# Fitting a nanobody to an acidic site on a DUF6894 protein

How do you bind a surface crowded with carboxylates? This site on a DUF6894 domain-containing protein mixes aspartates and glutamates with a few hydrophobic side chains, and burying an acid costs energy unless something replaces its water.

Target sequence: MPRFFFSIVSGQHILDDDEGSDLASLDQAIEEARKDARELMSEAILQGHDISEGCVVIRDSARELLKVVPFADALDRKP

Starting nanobody: DVQLQASGGGSVQAGGSLRLSCVASQNIFLFLRIGWYRQVPGSQRERVALIRISHIYYAGSVEGRFTISRDNAKNSIYLQMNNLKPEDSAVYYCRASGSGVYWGQGTQVTVSS

Predicted structure:
Amino acid sequence: MPRFFFSIVSGQHILDDDEGSDLASLDQAIEEARKDARELMSEAILQGHDISEGCVVIRDSARELLKVVPFADALDRKP
Amino acid sequence: DVQLQASGGGSVQAGGSLRLSCVASQNIFLFLRIGWYRQVPGSQRERVALIRISHIYYAGSVEGRFTISRDNAKNSIYLQMNNLKPEDSAVYYCRASGSGVYWGQGTQVTVSS
């Protein structure tokens, strides 16, 4: 199983991932990052904060960038 | 600067249950990963269960028997360990990471046949 590393960048905070997660594909990693983004935004809203400018950064075992998932992109678009 | 305090270890017979607790000195929502590791003397610490934001992961050897949970209001995580086996005997540590890596003191779990 490939290993993916999920770092969080939100305002002045950077949370680094030193362990990673074993997932079947990059597509699965992107979907997990989208759920993480929604969870973080939900908790922030309850505390009166807007963190929609943040993102999840997905890297491989070599620490090479695979995808940047903006928090705002985790929300469905409205017609 | 983050302090983690683990508790709830003890001795039980095989098939028994224990619940471990870990209390953090800061809001646990601020960590990327928080969870439980265990170590048998002479071996490396192994990942048992952890929470990464919205996702929960278990080691294959404990899946279905152990449940990790968190209570953000109490800055705590828990490990409910059911159907314990002698091979689960170890020192259990809680760990938090994100802006740094922090370990709690271990709590001994001993499972007898």

Nothing here is measured: structures and outcomes alike come from a prediction model. Numbering is sequential along each chain, with no antibody scheme, and every substitution is in the binder.

## 1. Position 98

Here glycine 98 to phenylalanine lowers predicted binding. In CDR3, Gly98 makes a backbone-to-backbone hydrogen bond with target Asp16. Phenylalanine loses it and only grazes target Leu15, so glycine's flexibility may be what allows the bond.

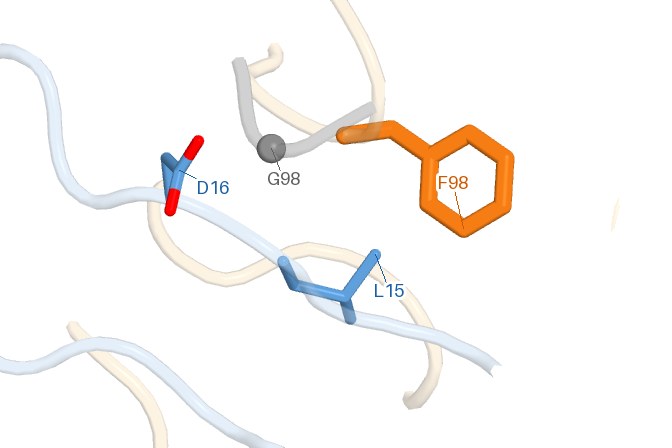
Glycine 98 to phenylalanine near target Leu15 and Asp16, with the old residue gray, the new orange and the target blue. These views use one predicted model apiece and draw its polar contacts as dashes; the description keeps to bonds found in a majority of the models.

## 2. Positions 31 and 57

Between the running best and a variant with phenylalanine 31 to serine and tyrosine 57 to histidine, neither is predicted to bind better. Position 31 has no stable contact either way. Position 57 loses its hydrogen bond to target Glu32, while binder Arg52 gains one to target Ser21, possibly compensating. Neither substitution is kept.

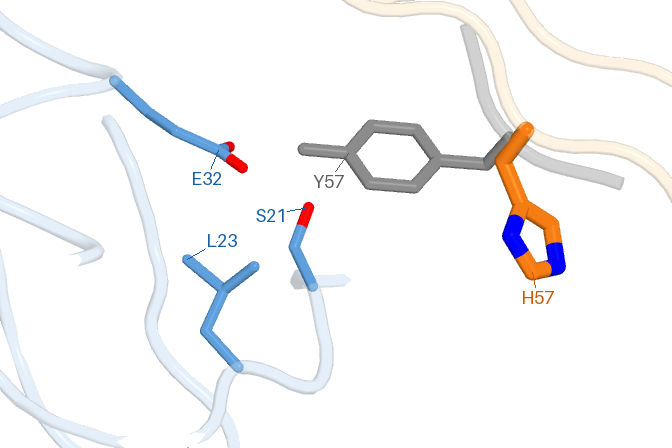
Tyrosine 57 to histidine, with target Ser21, Leu23 and Glu32.

## 3. Position 32

Predicted binding by the leucine 32 to lysine variant trails that of the running best. Leu32, in CDR1, rests against target Leu15 and Asp17. Lysine might seem suited to that aspartate, but it cannot be placed reliably, so contacts offer no explanation.

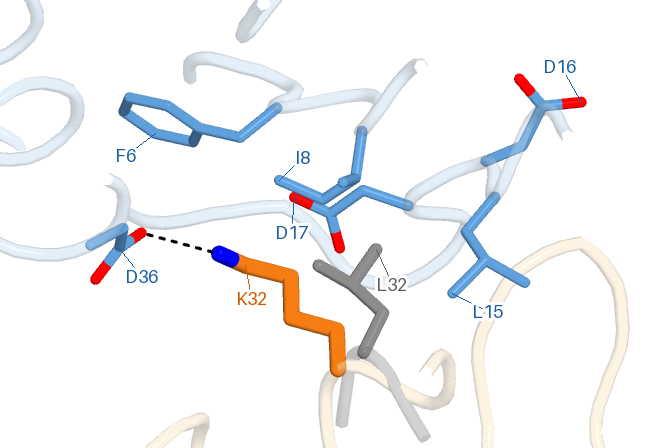
Leucine 32 to lysine, with target Phe6, Ile8, Leu15 and Asp17.

## 4. Position 52

When you change arginine 52 to lysine, predicted affinity rises, and this becomes the running best. Both side chains reach from CDR2 to lie against target Phe6 and form salt bridges with target Glu32 and Asp36. Binder His55 even loses a hydrogen bond to the target's Glu32 backbone, so the contacts don't explain the gain.

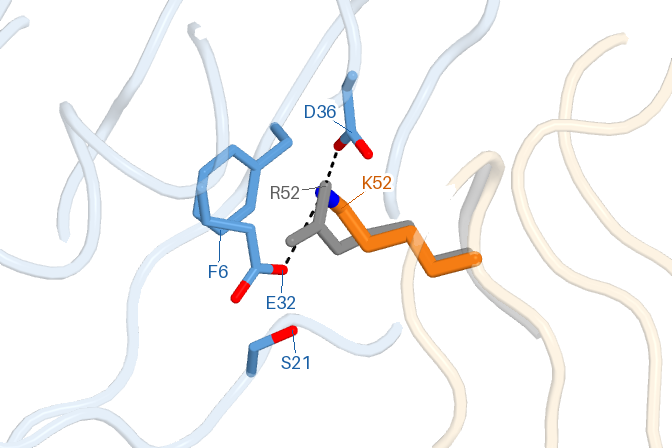
Arginine 52 to lysine, with target Phe6, Glu32 and Asp36.

## 5. Position 33

Here arginine 33 to asparagine lowers computed binding. Arg33, in CDR1, spans a target loop, pairing with its Asp17 and hydrogen bonding to its Gly20 backbone and Ser21. Asparagine manages only a hydrogen bond to Asp17 and contact with target Glu19. Binder Lys52 abandons its partners for Asp17, perhaps drawn to the uncompensated charge.

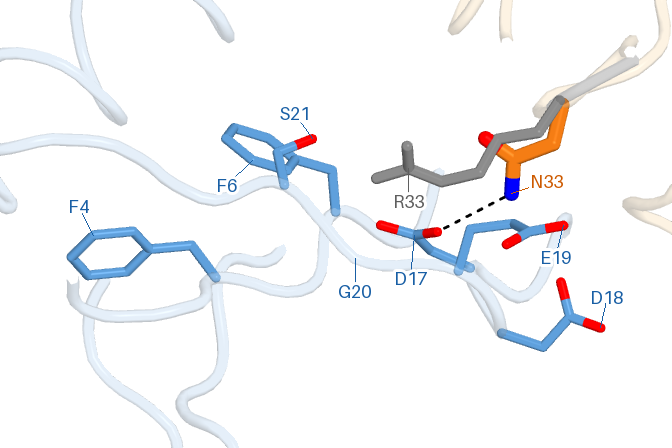
Arginine 33 to asparagine, with target Asp17 through Ser21.

## 6. Position 30

Of the running best and the leucine 30 to valine variant, neither is the better predicted binder. Both CDR1 side chains merely brush target Leu15, so there seems little to lose. Leucine stays.

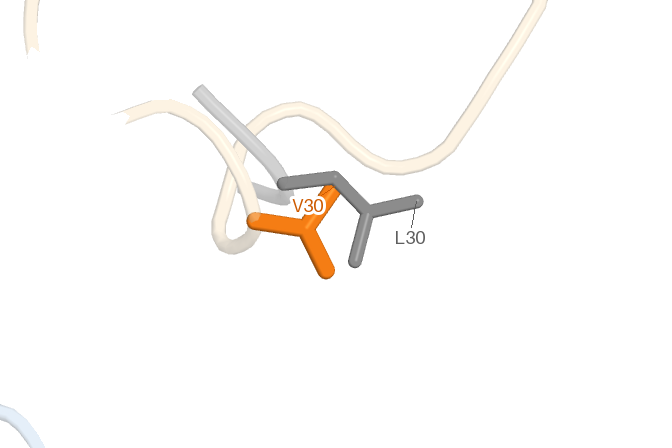
Leucine 30 to valine, with no target residue close enough to draw.

## 7. Position 32

Modelled binding by the leucine 32 to phenylalanine variant falls far behind that of the running best. The ring keeps contact with target Asp17 and adds target Phe6 and Ile8. New contacts also appear at binder Asn27 and Asn72, hinting that the bulk shifts the whole binder.

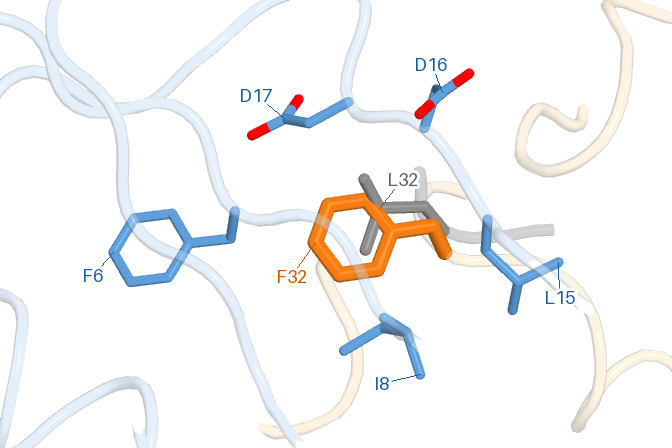
Leucine 32 to phenylalanine, with target Phe6, Ile8 and Asp17.

## 8. Positions 54 and 55

When you change serine 54 to isoleucine and histidine 55 to arginine, predicted affinity falls sharply. Arg55 forms salt bridges with Glu32, Asp36 and Glu39 on the target helix, but also approaches its positive Lys35. Ile54 loses serine's hydrogen bonds to Asp36. Either CDR2 substitution could be responsible.

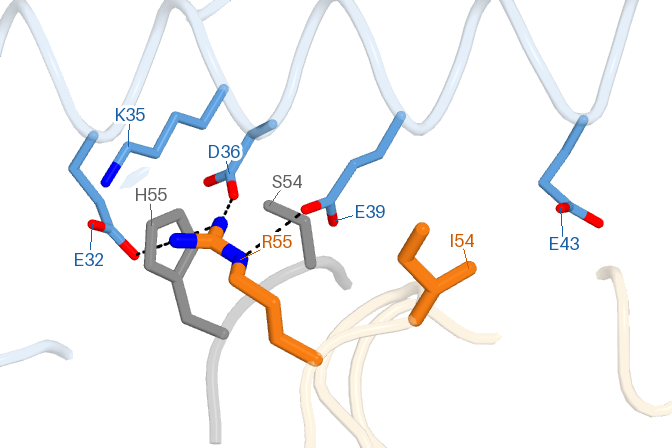
Serine 54 to isoleucine and histidine 55 to arginine, with target Glu32, Lys35, Asp36 and Glu39.

## 9. Position 55

Here histidine 55 to asparagine keeps predicted binding steady. Like histidine, asparagine touches target Glu32 and hydrogen bonds to target Asp36, which suggests an amide can do the ring's job. The running best is unchanged.

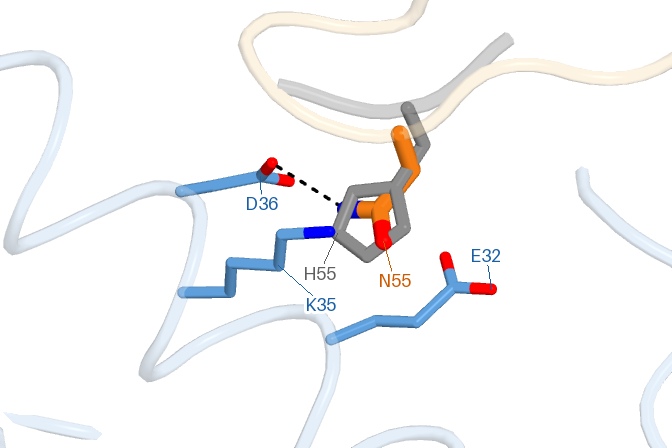
Histidine 55 to asparagine, with target Glu32, Lys35 and Asp36.

## 10. Position 54

Of the running best and the serine 54 to alanine variant, the better predicted binder is the variant, which carries forward. Alanine gives up the hydroxyl's hydrogen bonds, keeps the backbone bond to target Asp36, and nestles against target Lys35, Asp36 and Glu39. A methyl may be cheaper to bury here than a hydroxyl.

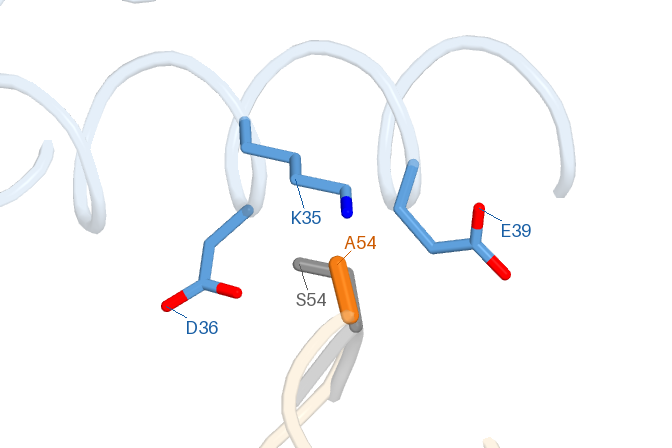
Serine 54 to alanine, with target Lys35, Asp36 and Glu39.

## 11. Positions 52 and 57

With lysine 52 to tryptophan and tyrosine 57 to histidine, computed binding trails the running best by a wide margin. Tryptophan still touches target Phe6 but cannot form salt bridges with target Glu32 and Asp36. Position 57 trades its hydrogen bond to Glu32 for one to target Ser21. The lost charge is a likely cause, though it isn't isolated.

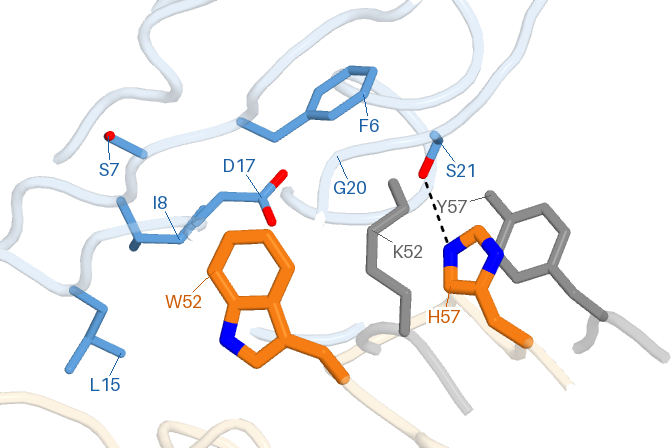
Lysine 52 to tryptophan and tyrosine 57 to histidine, with target Phe6, Asp17 and Ser21.

## 12. Position 52

When you revert lysine 52 to arginine, expected affinity falls. Arginine keeps the salt bridges to target Glu32 and Asp36 and adds a hydrogen bond to target Ser21. As in step 4, the contacts don't explain the preference, though lysine's smaller tip may fit better.

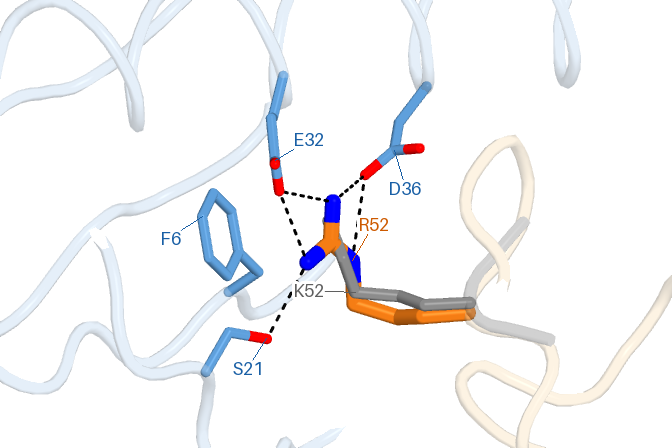
Lysine 52 to arginine, with target Ser21, Glu32 and Asp36.

## 13. Position 32

Here leucine 32 to alanine lowers predicted binding. Alanine loses the contact with target Asp17 and scarcely reaches target Leu15, probably leaving a gap.

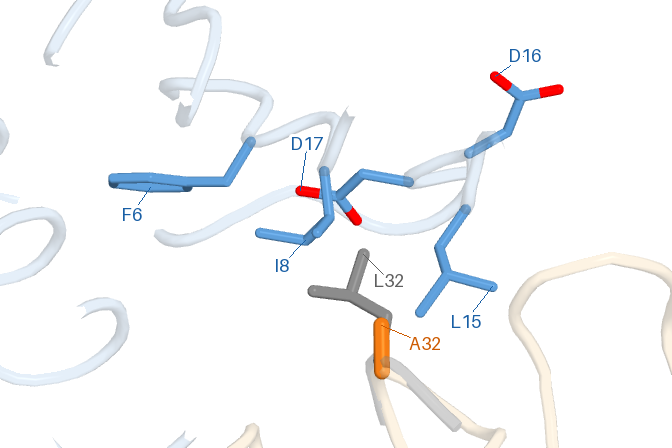
Leucine 32 to alanine, with target Leu15 and Asp17.

## 14. Positions 30 and 32

Between the running best and a variant with leucine 30 to asparagine and leucine 32 to valine, the prediction favors neither. Valine touches target Leu15 and Asp17, Asn30 stays peripheral, and binder Ser97 gains a hydrogen bond to target Asp18. The pair is not kept.

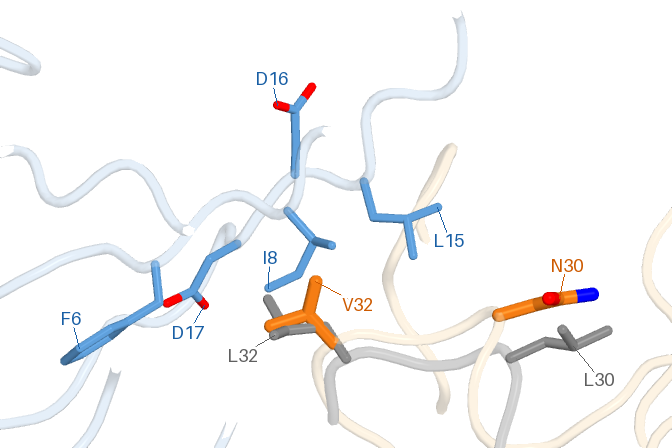
Leucine 30 to asparagine and leucine 32 to valine, with target Leu15 and Asp17.

## 15. Positions 30 and 55

With leucine 30 to asparagine and histidine 55 to asparagine, predicted binding surpasses that of the running best, and both are kept. Asn55 holds the hydrogen bond to target Asp36 and adds one to the target's Glu32 backbone, while Asn30 only skims target His13 and Leu15. Binder Phe29, Leu32 and Tyr57 gain contacts with target Glu39, Ile8 and Ser21, respectively. Each substitution appeared earlier in a neutral step, so the gain may depend on the combination or its background.

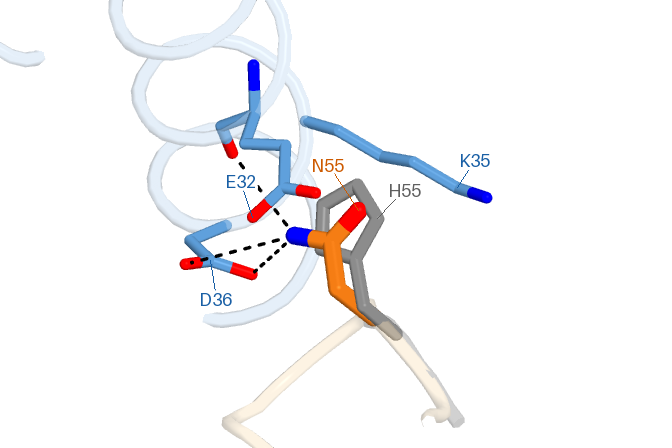
Histidine 55 to asparagine, with target Glu32, Lys35 and Asp36.

## 16. Position 32

When you change leucine 32 to valine alone, modelled affinity falls. Valine keeps target Leu15 and Asp17 but misses target Ile8. Leucine had no Ile8 contact to lose in step 14, which may explain why valine was tolerated there.

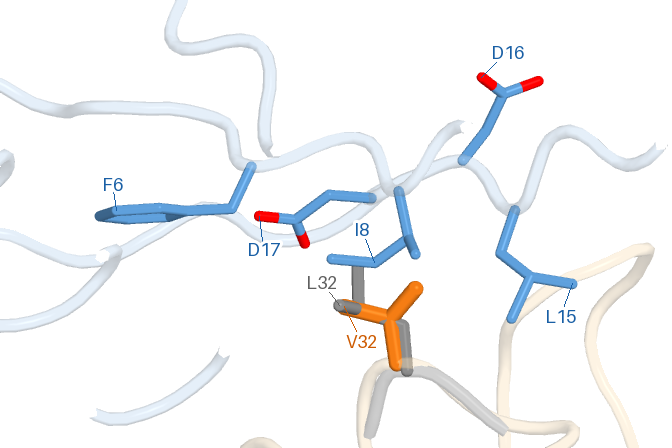
Leucine 32 to valine, with target Ile8, Leu15 and Asp17.

## 17. Positions 29 and 31

Here phenylalanine 29 to proline with phenylalanine 31 to leucine lowers predicted binding. Phe29, in CDR1, lies across target Glu39, Leu40 and Glu43, whereas proline makes no lasting contact. Binder Arg70 also loses its salt bridge to Glu39. Position 31 remains marginal, so position 29 is the likelier cause.

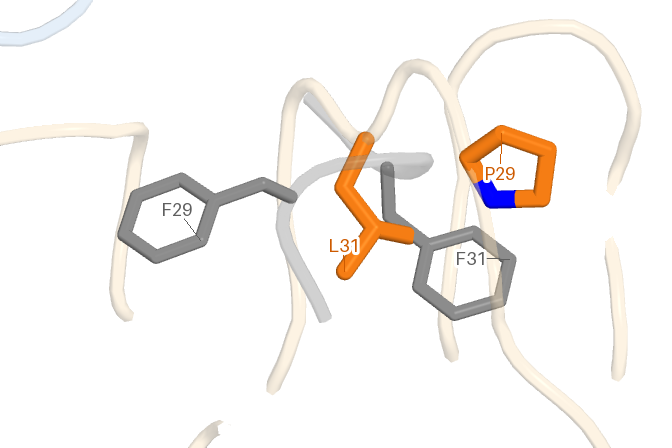
Phenylalanine 29 to proline and phenylalanine 31 to leucine, with the old binder overlaid on the new pose and no target residue close enough to draw.

## 18. Positions 32 and 95

Between the running best and a variant with leucine 32 to phenylalanine and arginine 95 to histidine, the running best is predicted to bind far better. His95, in CDR3, loses arginine's salt bridges to target Asp18 and Glu19. Phe32 adds contact with target Phe6 and Asp16, but fared badly alone in step 7, so both may contribute.

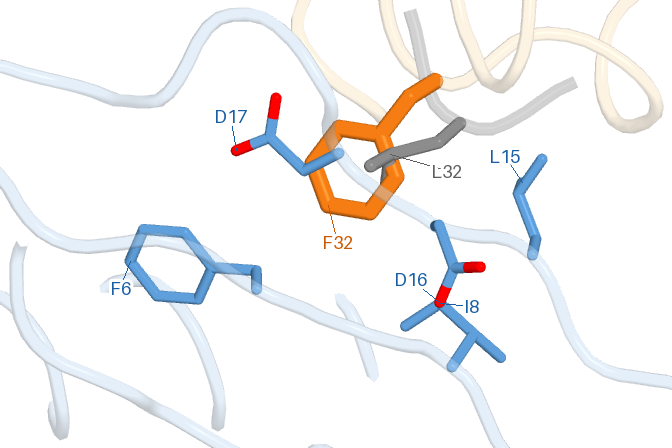
Leucine 32 to phenylalanine, with target Phe6, Ile8, Leu15 and Asp16.

## 19. Positions 50 and 52

With leucine 50 to valine and lysine 52 to histidine, computed binding lags far behind the running best. Position 50 loses only a glancing contact with target Glu19. Histidine, usually neutral, stays against target Phe6 without the salt bridges to target Glu32 and Asp36, again pointing to the charge.

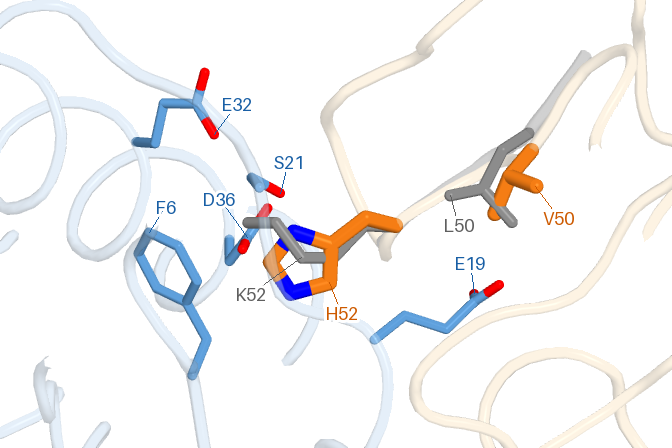
Leucine 50 to valine and lysine 52 to histidine, with target Phe6, Glu19, Glu32 and Asp36.

## What this target wants

The overall best comes from step 15 and is predicted to bind far better than the start, with a confidently modelled interface. It carries leucine 30 to asparagine, arginine 52 to lysine, serine 54 to alanine and histidine 55 to asparagine.

Final sequence: DVQLQASGGGSVQAGGSLRLSCVASQNIFNFLRIGWYRQVPGSQRERVALIKIANIYYAGSVEGRFTISRDNAKNSIYLQMNNLKPEDSAVYYCRASGSGVYWGQGTQVTVSS

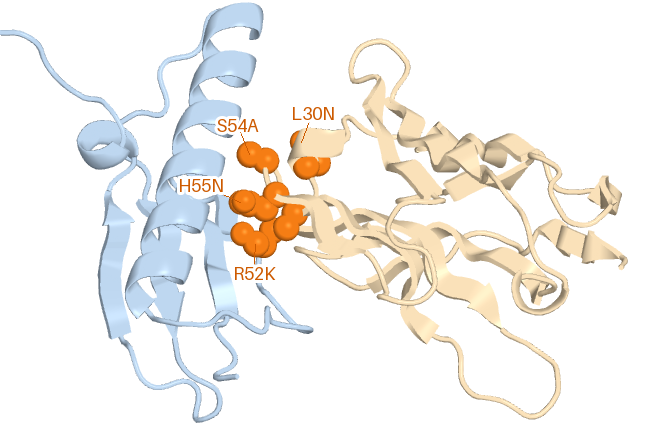
The final complex, with the target pale blue, the binder pale orange and the changed side chains as orange spheres.

The predictions favor well-placed positive charges: binder Arg33 at target Asp17, Arg95 at target Asp18 and Glu19, and lysine rather than arginine at 52 for target Glu32 and Asp36. Framework Tyr37, Arg47 and Arg70 also meet acids, though they were never varied.

Around those charges, the predictions favor matched size in the binder: leucine at 32 against the target's strands, Phe29 and a small Ala54 against its helix, a neutral hydrogen bond donor at 55, and glycine at 98. Positions 30 and 31 appear tolerant. Avoid removing the paired charges, putting an aromatic ring at 32, 52 or 98, or assuming that extra contacts mean tighter predicted binding.